Engineer: The binder covers a strand surface, its neighbouring loops and a long C-terminal helix on SsrA-binding protein from Halothermothrix orenii.

The target sequence: MGQDNIKVIARNKKARHDFFIEETYESGIILRGTEIKSVREGRVNLKDSFALVENGEVFLYNMHISPYKQGNRYNHDPGRKRKLLLHKSEIRKLIGKTKQRGYSLVPLSIYLKNNLAKIELALAKGKKKYDKRQEIAKKTAEREIRRAFKERQRY

The starting 78-residue minibinder: DDGEESPSAKREIRAFARVLERRLRRDPSLTRRDRRAIRAVLRLYESGELDFPYMASLFQRFSEALPGFAREFERAAR

In silico complex, binder last:
């Protein structure tokens, strides 16, 4: 018997098409109420979701979990943000990496590992799909962003 | 189907742009440089050149630079 019992629940096929995947991480996810039941039924959609590092924590945006039947006082917004659980050292690495041009965090899959919900989280860089005009416009935007919101880090 | 953004991606991109537009109108803390950067991104949106991968890559930097940005995005994205 294998070491872990893994069942993939849903995959983010669009993300693998749109991004080069540099590195992946296994993360936990904090779910509320009956969301785990919906996940186990496959009633989850990862399309066009992404994660942010906020105050040393990682949050997943736009992952949709359909409400479980028998709606009760725990019916949450299907698309609410959800906390991901990663090791502190992993979060520190992601803080630095996600500040670099073109990098973002996107989920590739949600799976059950030993009956616990896990997210396959990717450090990813968008594939180039633009012509010269688009490239020039993005370069202009990046220059302005670099000059405007620059954080001074000398130490 | 190639290169066309999904309806959900379009909603997210629109919400991202709406938050930036609101900041230009209502955030007195923005410097001239900040405003130029926001306008440059909004030009991409207006020309149809702001796609989901690029918006996602920008999100972390704007969220760090503009306090409350991610919350405003959530509200705009409903």
């Amino acid at each position: 018997m294998g070491q872990d019992n893994i069942k993939v629940i849903a995959r983010n096929k669009k993300a693998r098409h749109d991004f080069f995947i540099e590195e992946t991480y296994e993360s936990g996810i904090i779910l509320r109420g009956t969301e785990i039941k919906s996940v186990r039924e496959g009633r989850v959609n990862l399309k066009d979701s992404f994660a942010l590092v906020e105050n040393g924590e990682v949050f997943l945006y736009n992952m949709h979990i359909s409400p479980y039947k028998q709606g009760n006082r725990y019916n949450h917004d299907p698309g609410r943000k959800r906390k991901l659980l990663l090791h502190k050292s992993e979060i520190r690495k992601l803080i630095g990496k996600t500040k670099q041009r073109g990098y973002s965090l996107v989920p590739l899959s949600i799976y059950l590992k030993n009956n616990l919900a896990k997210i396959e989280l990717a450090l990813a860089k968008g594939k180039k799909k633009y012509d010269k005009r688009q490239e020039i416009a993005k370069k202009t935007a990046e220059r302005e962003i670099r000059r405007a919101f620059k954080e001074r880090q000398r130490y | 189907d190639d290169g066309e953004e999904s309806p959900s991606a379009k909603r997210e991109i629109r919400a991202f742009a709406r938050v930036l537009e609101r900041r230009l109108r209502r955030d007195p803390s923005l410097t001239r440089r900040d405003r130029r950067a926001i306008r440059a991104v909004l030009r991409l949106y207006e020309s149809g050149e702001l796609d989901f991968p690029y918006m996602a890559s920008l999100f972390q930097r704007f969220s760090e630079a503009l306090p409350g940005f991610a919350r405003e995005f959530e509200r705009a994205a409903r």

Analyst: Everything said here about structure and binding comes from computational prediction, not measurement. Substituted positions are the binder's, and the partners they touch are the target's.

Engineer: S8 hydrogen-bonds to D48, loop residue E49 rests against Q134, and E64 grazes K99. Does combining S8R, E49Q and E64K favour binding?

Analyst: It is predicted to make little difference, so the parent sequence stays. R8 bonds to the backbone of K47 and N62 instead, Q49 adds a backbone hydrogen bond with Q134, and K64 remains peripheral. The gains may just balance the losses.

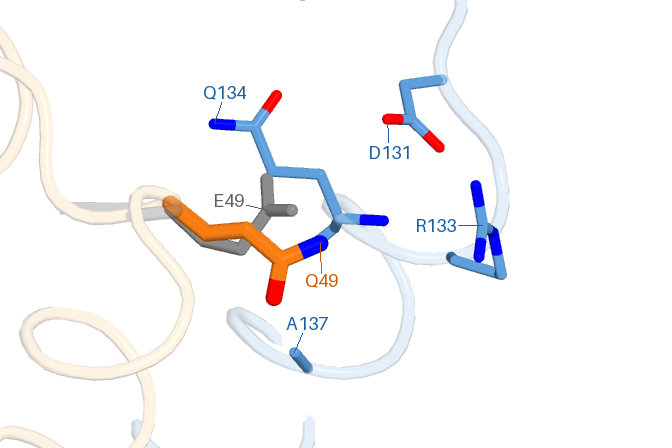
E49Q is shown with the old side chain gray, the new one orange, and target residues including R133 and Q134 blue. Only one of the repeated predictions is pictured each time, with dashes for its possible hydrogen bonds; the text counts only contacts that most of the models share.

Engineer: In helix 3, A56 skims F50 and S104, E64 grazes K99, and A65 lies against F149. Are A56V, E64Q and A65R worth making?

Analyst: Probably, yes. A gain is predicted, and this becomes the parent sequence. V56 sits against F50 and S104, while Q64 and R65 keep the old contacts. Valine plausibly fills space over the strands, though its contribution is not isolated.

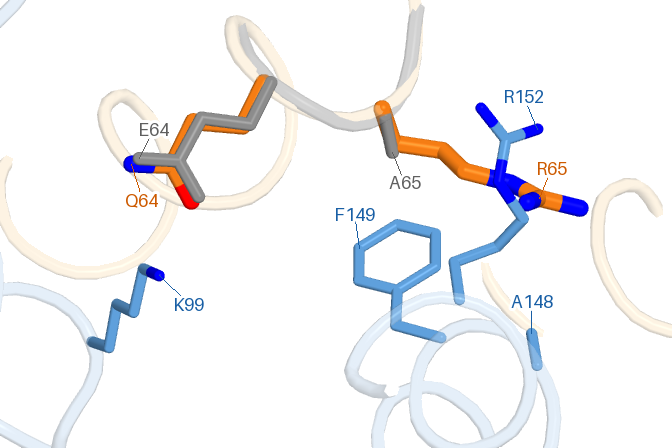
A65R and E64Q are shown with target K99, F149 and R152.

Engineer: S57 meets G102 and S104, while R61 and E74 form salt bridges with E142 and K81, respectively. If we make S57I, R61A and E74R, do we lose affinity?

Analyst: Yes, predicted affinity falls sharply, and the variant is dropped. No reliable bound arrangement emerges. Removing both bridges and crowding the site of S57 could each contribute.

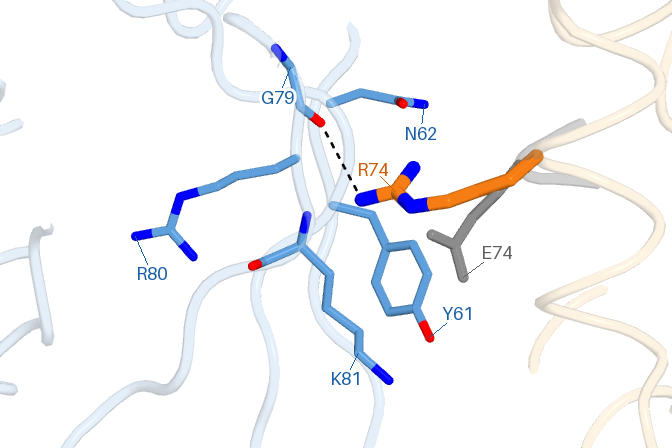
E74R is shown with target Y61, R80 and K81.

Engineer: F59, in helix 3, presses on F50 and L52. Does F59M favour or disfavour binding?

Analyst: It disfavours modelled binding and is not kept. M59 retains F50 but loses L52, suggesting that a flexible chain covers this hydrophobic patch less dependably than a ring.

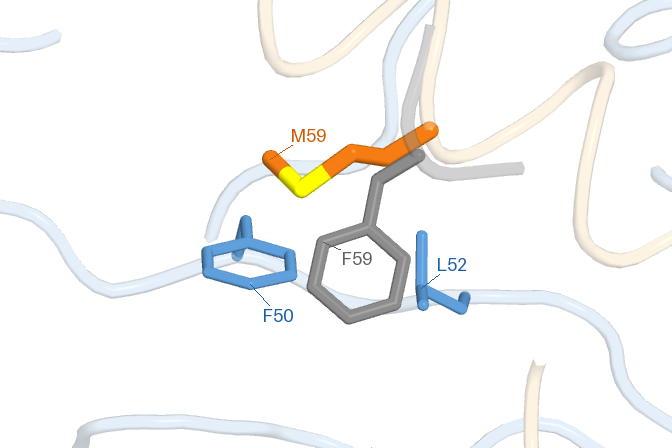
F59M is shown with target F50 and L52.

Engineer: E12, in helix 1, bonds to N62 but sits against the similarly charged D48. R65 touches F149. Is E12A with R65Q worthwhile?

Analyst: Not for binding; no change is expected, and neither carries forward. A12 scarcely reaches N62, and Q65 contacts F149 and R152. Alanine may relieve repulsion at the cost of contact.

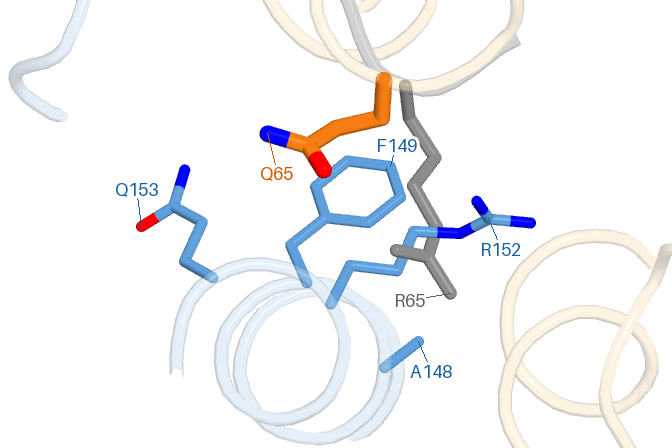
R65Q is shown with target F149 and R152.

Engineer: Loop residue D51 pairs with K129 and K138 and bonds to Q134, and R65 lies on F149. Do D51H and R65V cost affinity?

Analyst: No, computed affinity holds, and the parent sequence stands. H51 trades those interactions for contact with Y130, while V65 touches F149, R152 and Q153. The salt bridges seem dispensable in this combination.

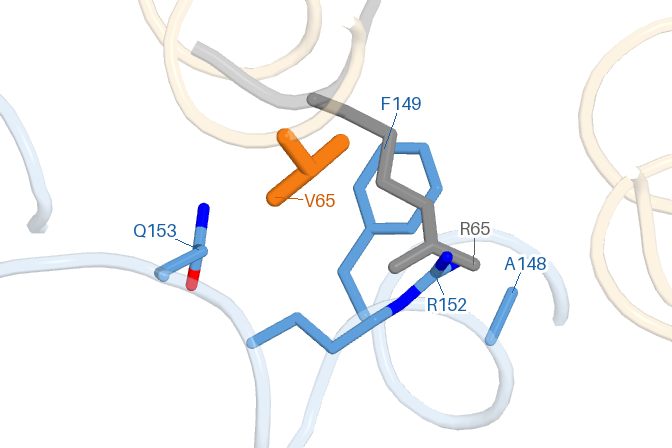
R65V is shown with target F149, R152 and Q153.

Engineer: R33, in helix 2, lies along R147 and A148. Does R33W help or hinder binding?

Analyst: It hinders predicted binding, so arginine stays. W33 keeps both partners and adds E151, so local contacts do not explain the decline. Farther off, binder E5 and S8 lose polar bonds.

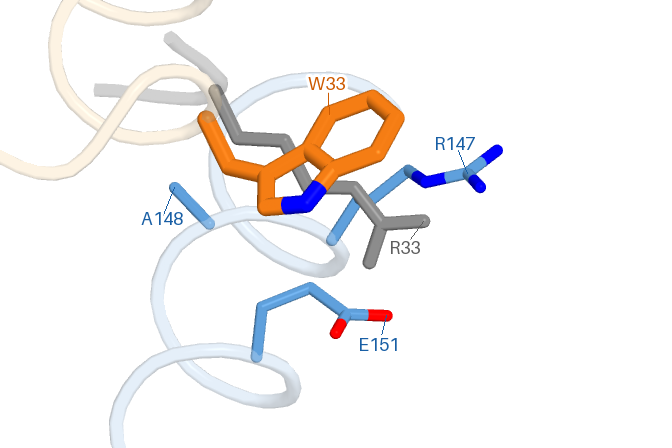
R33W is shown with target R147, A148 and E151.

Engineer: E12 meets D48 and N62, and F59 covers F50 and L52. Is E12H with F59M worth it?

Analyst: Not for binding, which is expected to stay level, so the parent sequence remains. H12 rests on N62, and M59 reaches both F50 and L52. Since F59M alone does worse, removing the acid beside D48 may compensate.

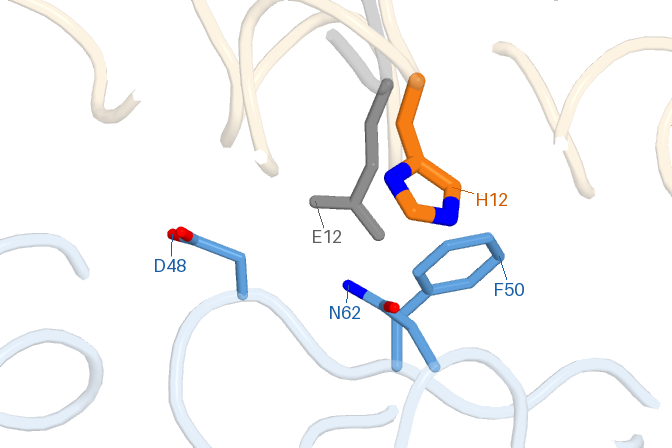
E12H is shown with target D48, F50 and N62.

Engineer: If we make E12L alone, giving up the hydrogen bond to N62 and the charge beside D48, do we lose affinity?

Analyst: No, we are predicted to gain it, and L12 joins the parent sequence. Leucine lies against N62. It probably removes repulsion while preserving packing that alanine is too short to supply.

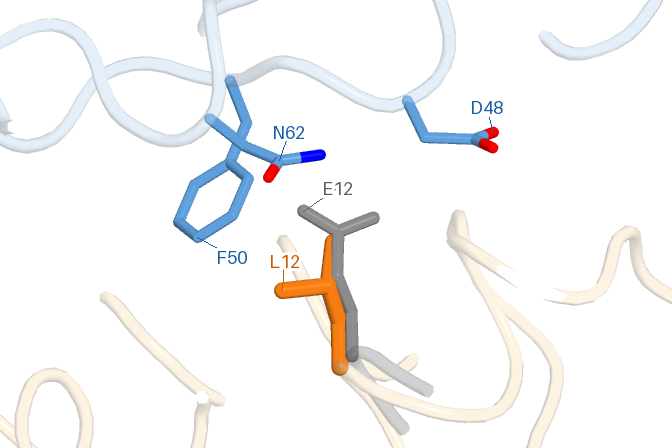
E12L is shown with target D48, F50 and N62.

Engineer: R33 touches R147 and A148. Y54, in helix 3, lies against K138 and E142, hydrogen-bonding to the latter. Do R33Q and Y54H favour or disfavour binding?

Analyst: Neither, by prediction, and they are left out. Q33 retains A148, while H54 keeps the K138 contact and E142 bond, perhaps preserving enough of the old arrangement.

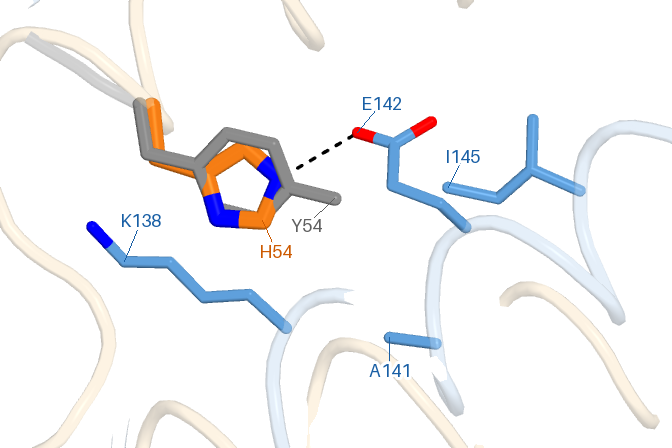
Y54H is shown with target K138 and E142.

Engineer: Y54 has those same partners, and F69, in helix 4, makes no lasting target contact. Are Y54F and F69L worth making?

Analyst: Probably, yes. Predicted binding improves, and both carry forward. F54 still lies against K138 and E142 without the hydrogen bond, and L69 stays off the interface. The benefit could come from shedding the hydroxyl or from packing within the binder.

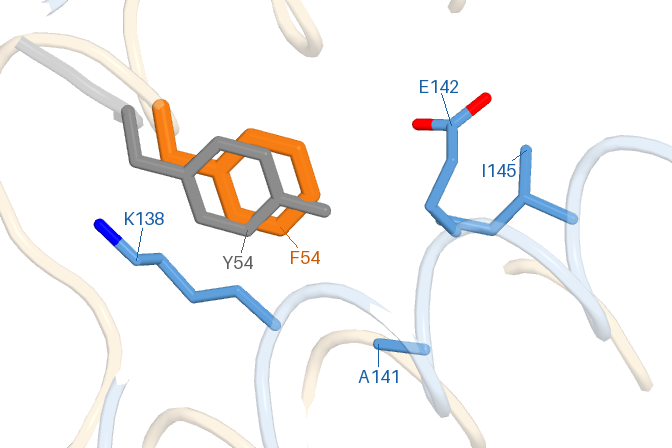
Y54F is shown with target K138, E142 and I145.

Engineer: R65 rests on F149 and bonds to its backbone, close to the positive R152. Does R65T lose affinity?

Analyst: No, modelled affinity is kept, though the parent sequence is unchanged. T65 touches F149 and R154. Lost bonding may be offset by reduced repulsion.

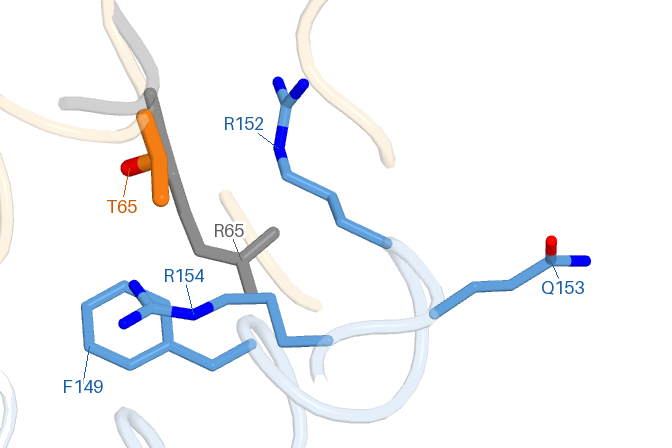
R65T is shown with target F149, R152 and R154.

Engineer: Q60, in helix 3, contacts L52, V53 and T98 and bonds to the V53 backbone. Does Q60M favour or disfavour binding?

Analyst: It is predicted to do neither, so glutamine stays. M60 loses the bond but keeps those neighbours and reaches L105. Extra hydrophobic contact may make up the difference.

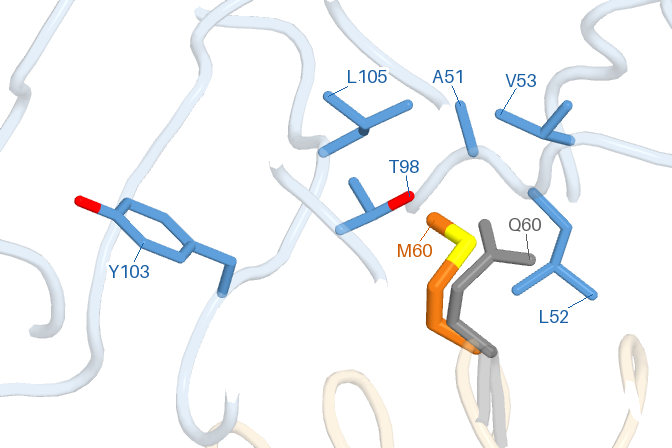
Q60M is shown with target L52, V53, T98 and L105.

Engineer: F52, early in helix 3, nestles among F19, D48 and F50. Is F52E worthwhile?

Analyst: Probably not; binding is predicted to fall, so phenylalanine remains. E52 gains a salt bridge with K14 but leaves both aromatic partners and sits near D18 and D48. Lost packing and repulsion likely outweigh the bridge.

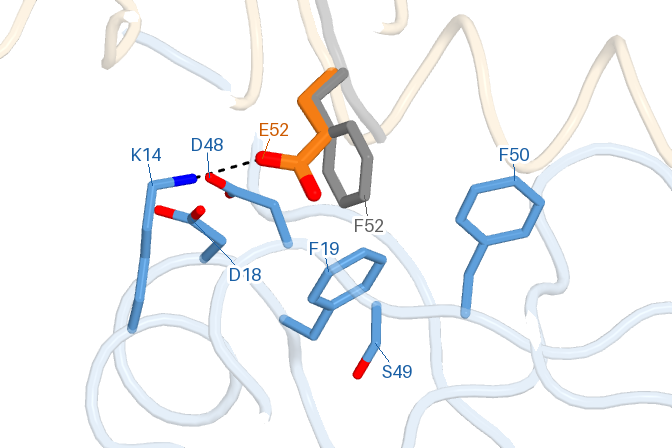
F52E is shown with target K14, D18, F19, D48 and F50.

Engineer: S8 bonds to D48, while R33 now touches A148 and pairs with E151. If we make S8K and R33I, do we lose affinity?

Analyst: Yes, computed affinity falls, and both are discarded. K8 only brushes the D48 loop, and I33 contacts R147 and A148 without the salt bridge. Either polar loss could be responsible.

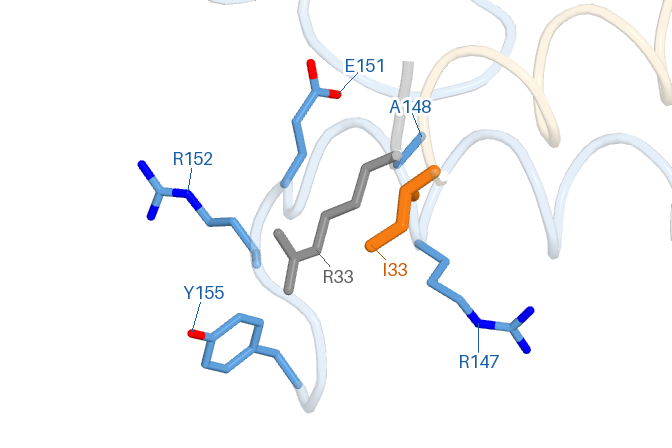
R33I is shown with target R147, A148 and E151.

Engineer: D2, in the N-terminal loop, hardly reaches H17, and F62, in helix 3, covers I145 and F149. Do D2T and F62W help or hinder?

Analyst: Neither, in the predictions, so the parent sequence stands. T2 has no stable partner, and W62 keeps I145 but loses F149. New contacts elsewhere, such as binder T31 with target E151, may compensate.

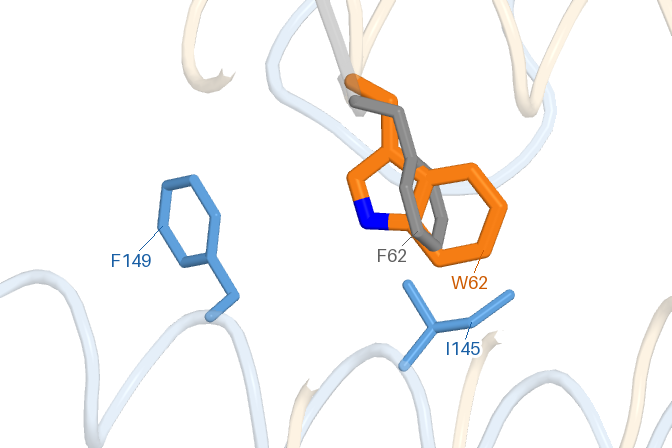
F62W is shown with target I145 and F149.

Engineer: D34, in helix 2, pairs with R152, F54 lies on K138 and E142, and R65 meets F149. Are D34R, F54R and R65L worth it?

Analyst: Not for binding; no change is expected, and none is adopted. R34 and R54 bring positive charge near R152 and K138, respectively, while L65 rests against F149 and R152. The contacts do not clearly explain why those repulsions are tolerated.

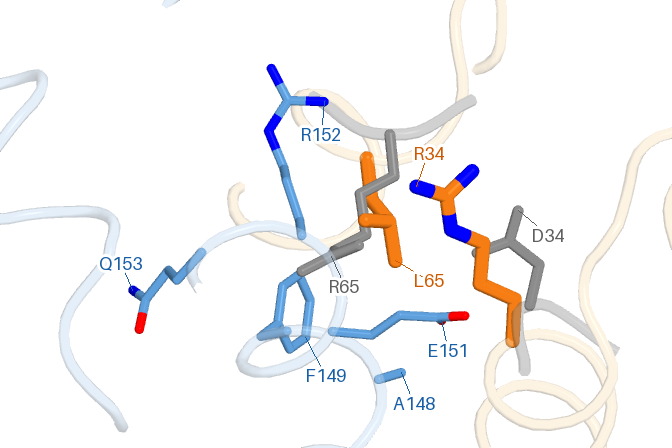
R65L and D34R are shown with target F149, E151 and R152.

Engineer: Which design comes out best overall?

Analyst: The one carrying E12L, Y54F, A56V, E64Q, A65R and F69L. It is predicted to bind far better than the start, with a confidently modelled interface.

Its sequence: DDGEESPSAKRLIRAFARVLERRLRRDPSLTRRDRRAIRAVLRLYESGELDFPFMVSLFQRFSQRLPGLAREFERAAR

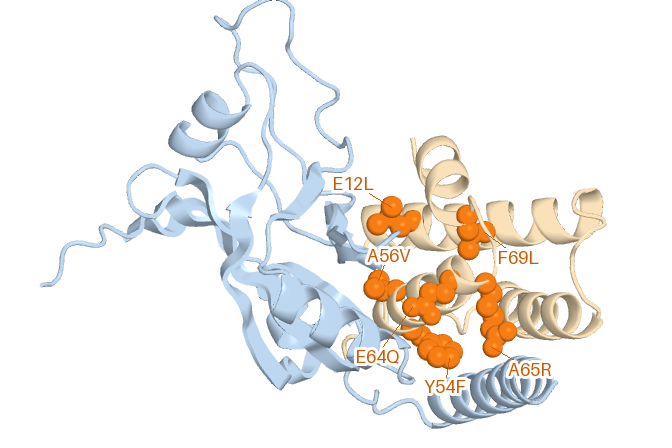
The final complex is shown with the target pale blue, the binder pale orange, and side chains that differ from the start as orange spheres.

Engineer: What does this target want from a binder?

Analyst: The predictions favour hydrophobic cover over target F19, F50 and L52, with aromatic rings at binder positions 52 and 59 and possibly valine at 56. Beside target D48 and N62, they favour an uncharged side chain of leucine's size at 12.

Along the target's long helix, the best design places F54 against K138 and E142, and F62 against I145 and F149. It also keeps salt bridges from binder R33, R61 and E74 to target E151, E142 and K81, although their individual value is unresolved. Position 60 accepts glutamine or methionine, and 65 tolerates varied side chains against F149.

The predictions argue against acids at 12 or 52, methionine alone at 59, tryptophan at 33, and the combinations S8K with R33I and, especially, S57I with R61A and E74R.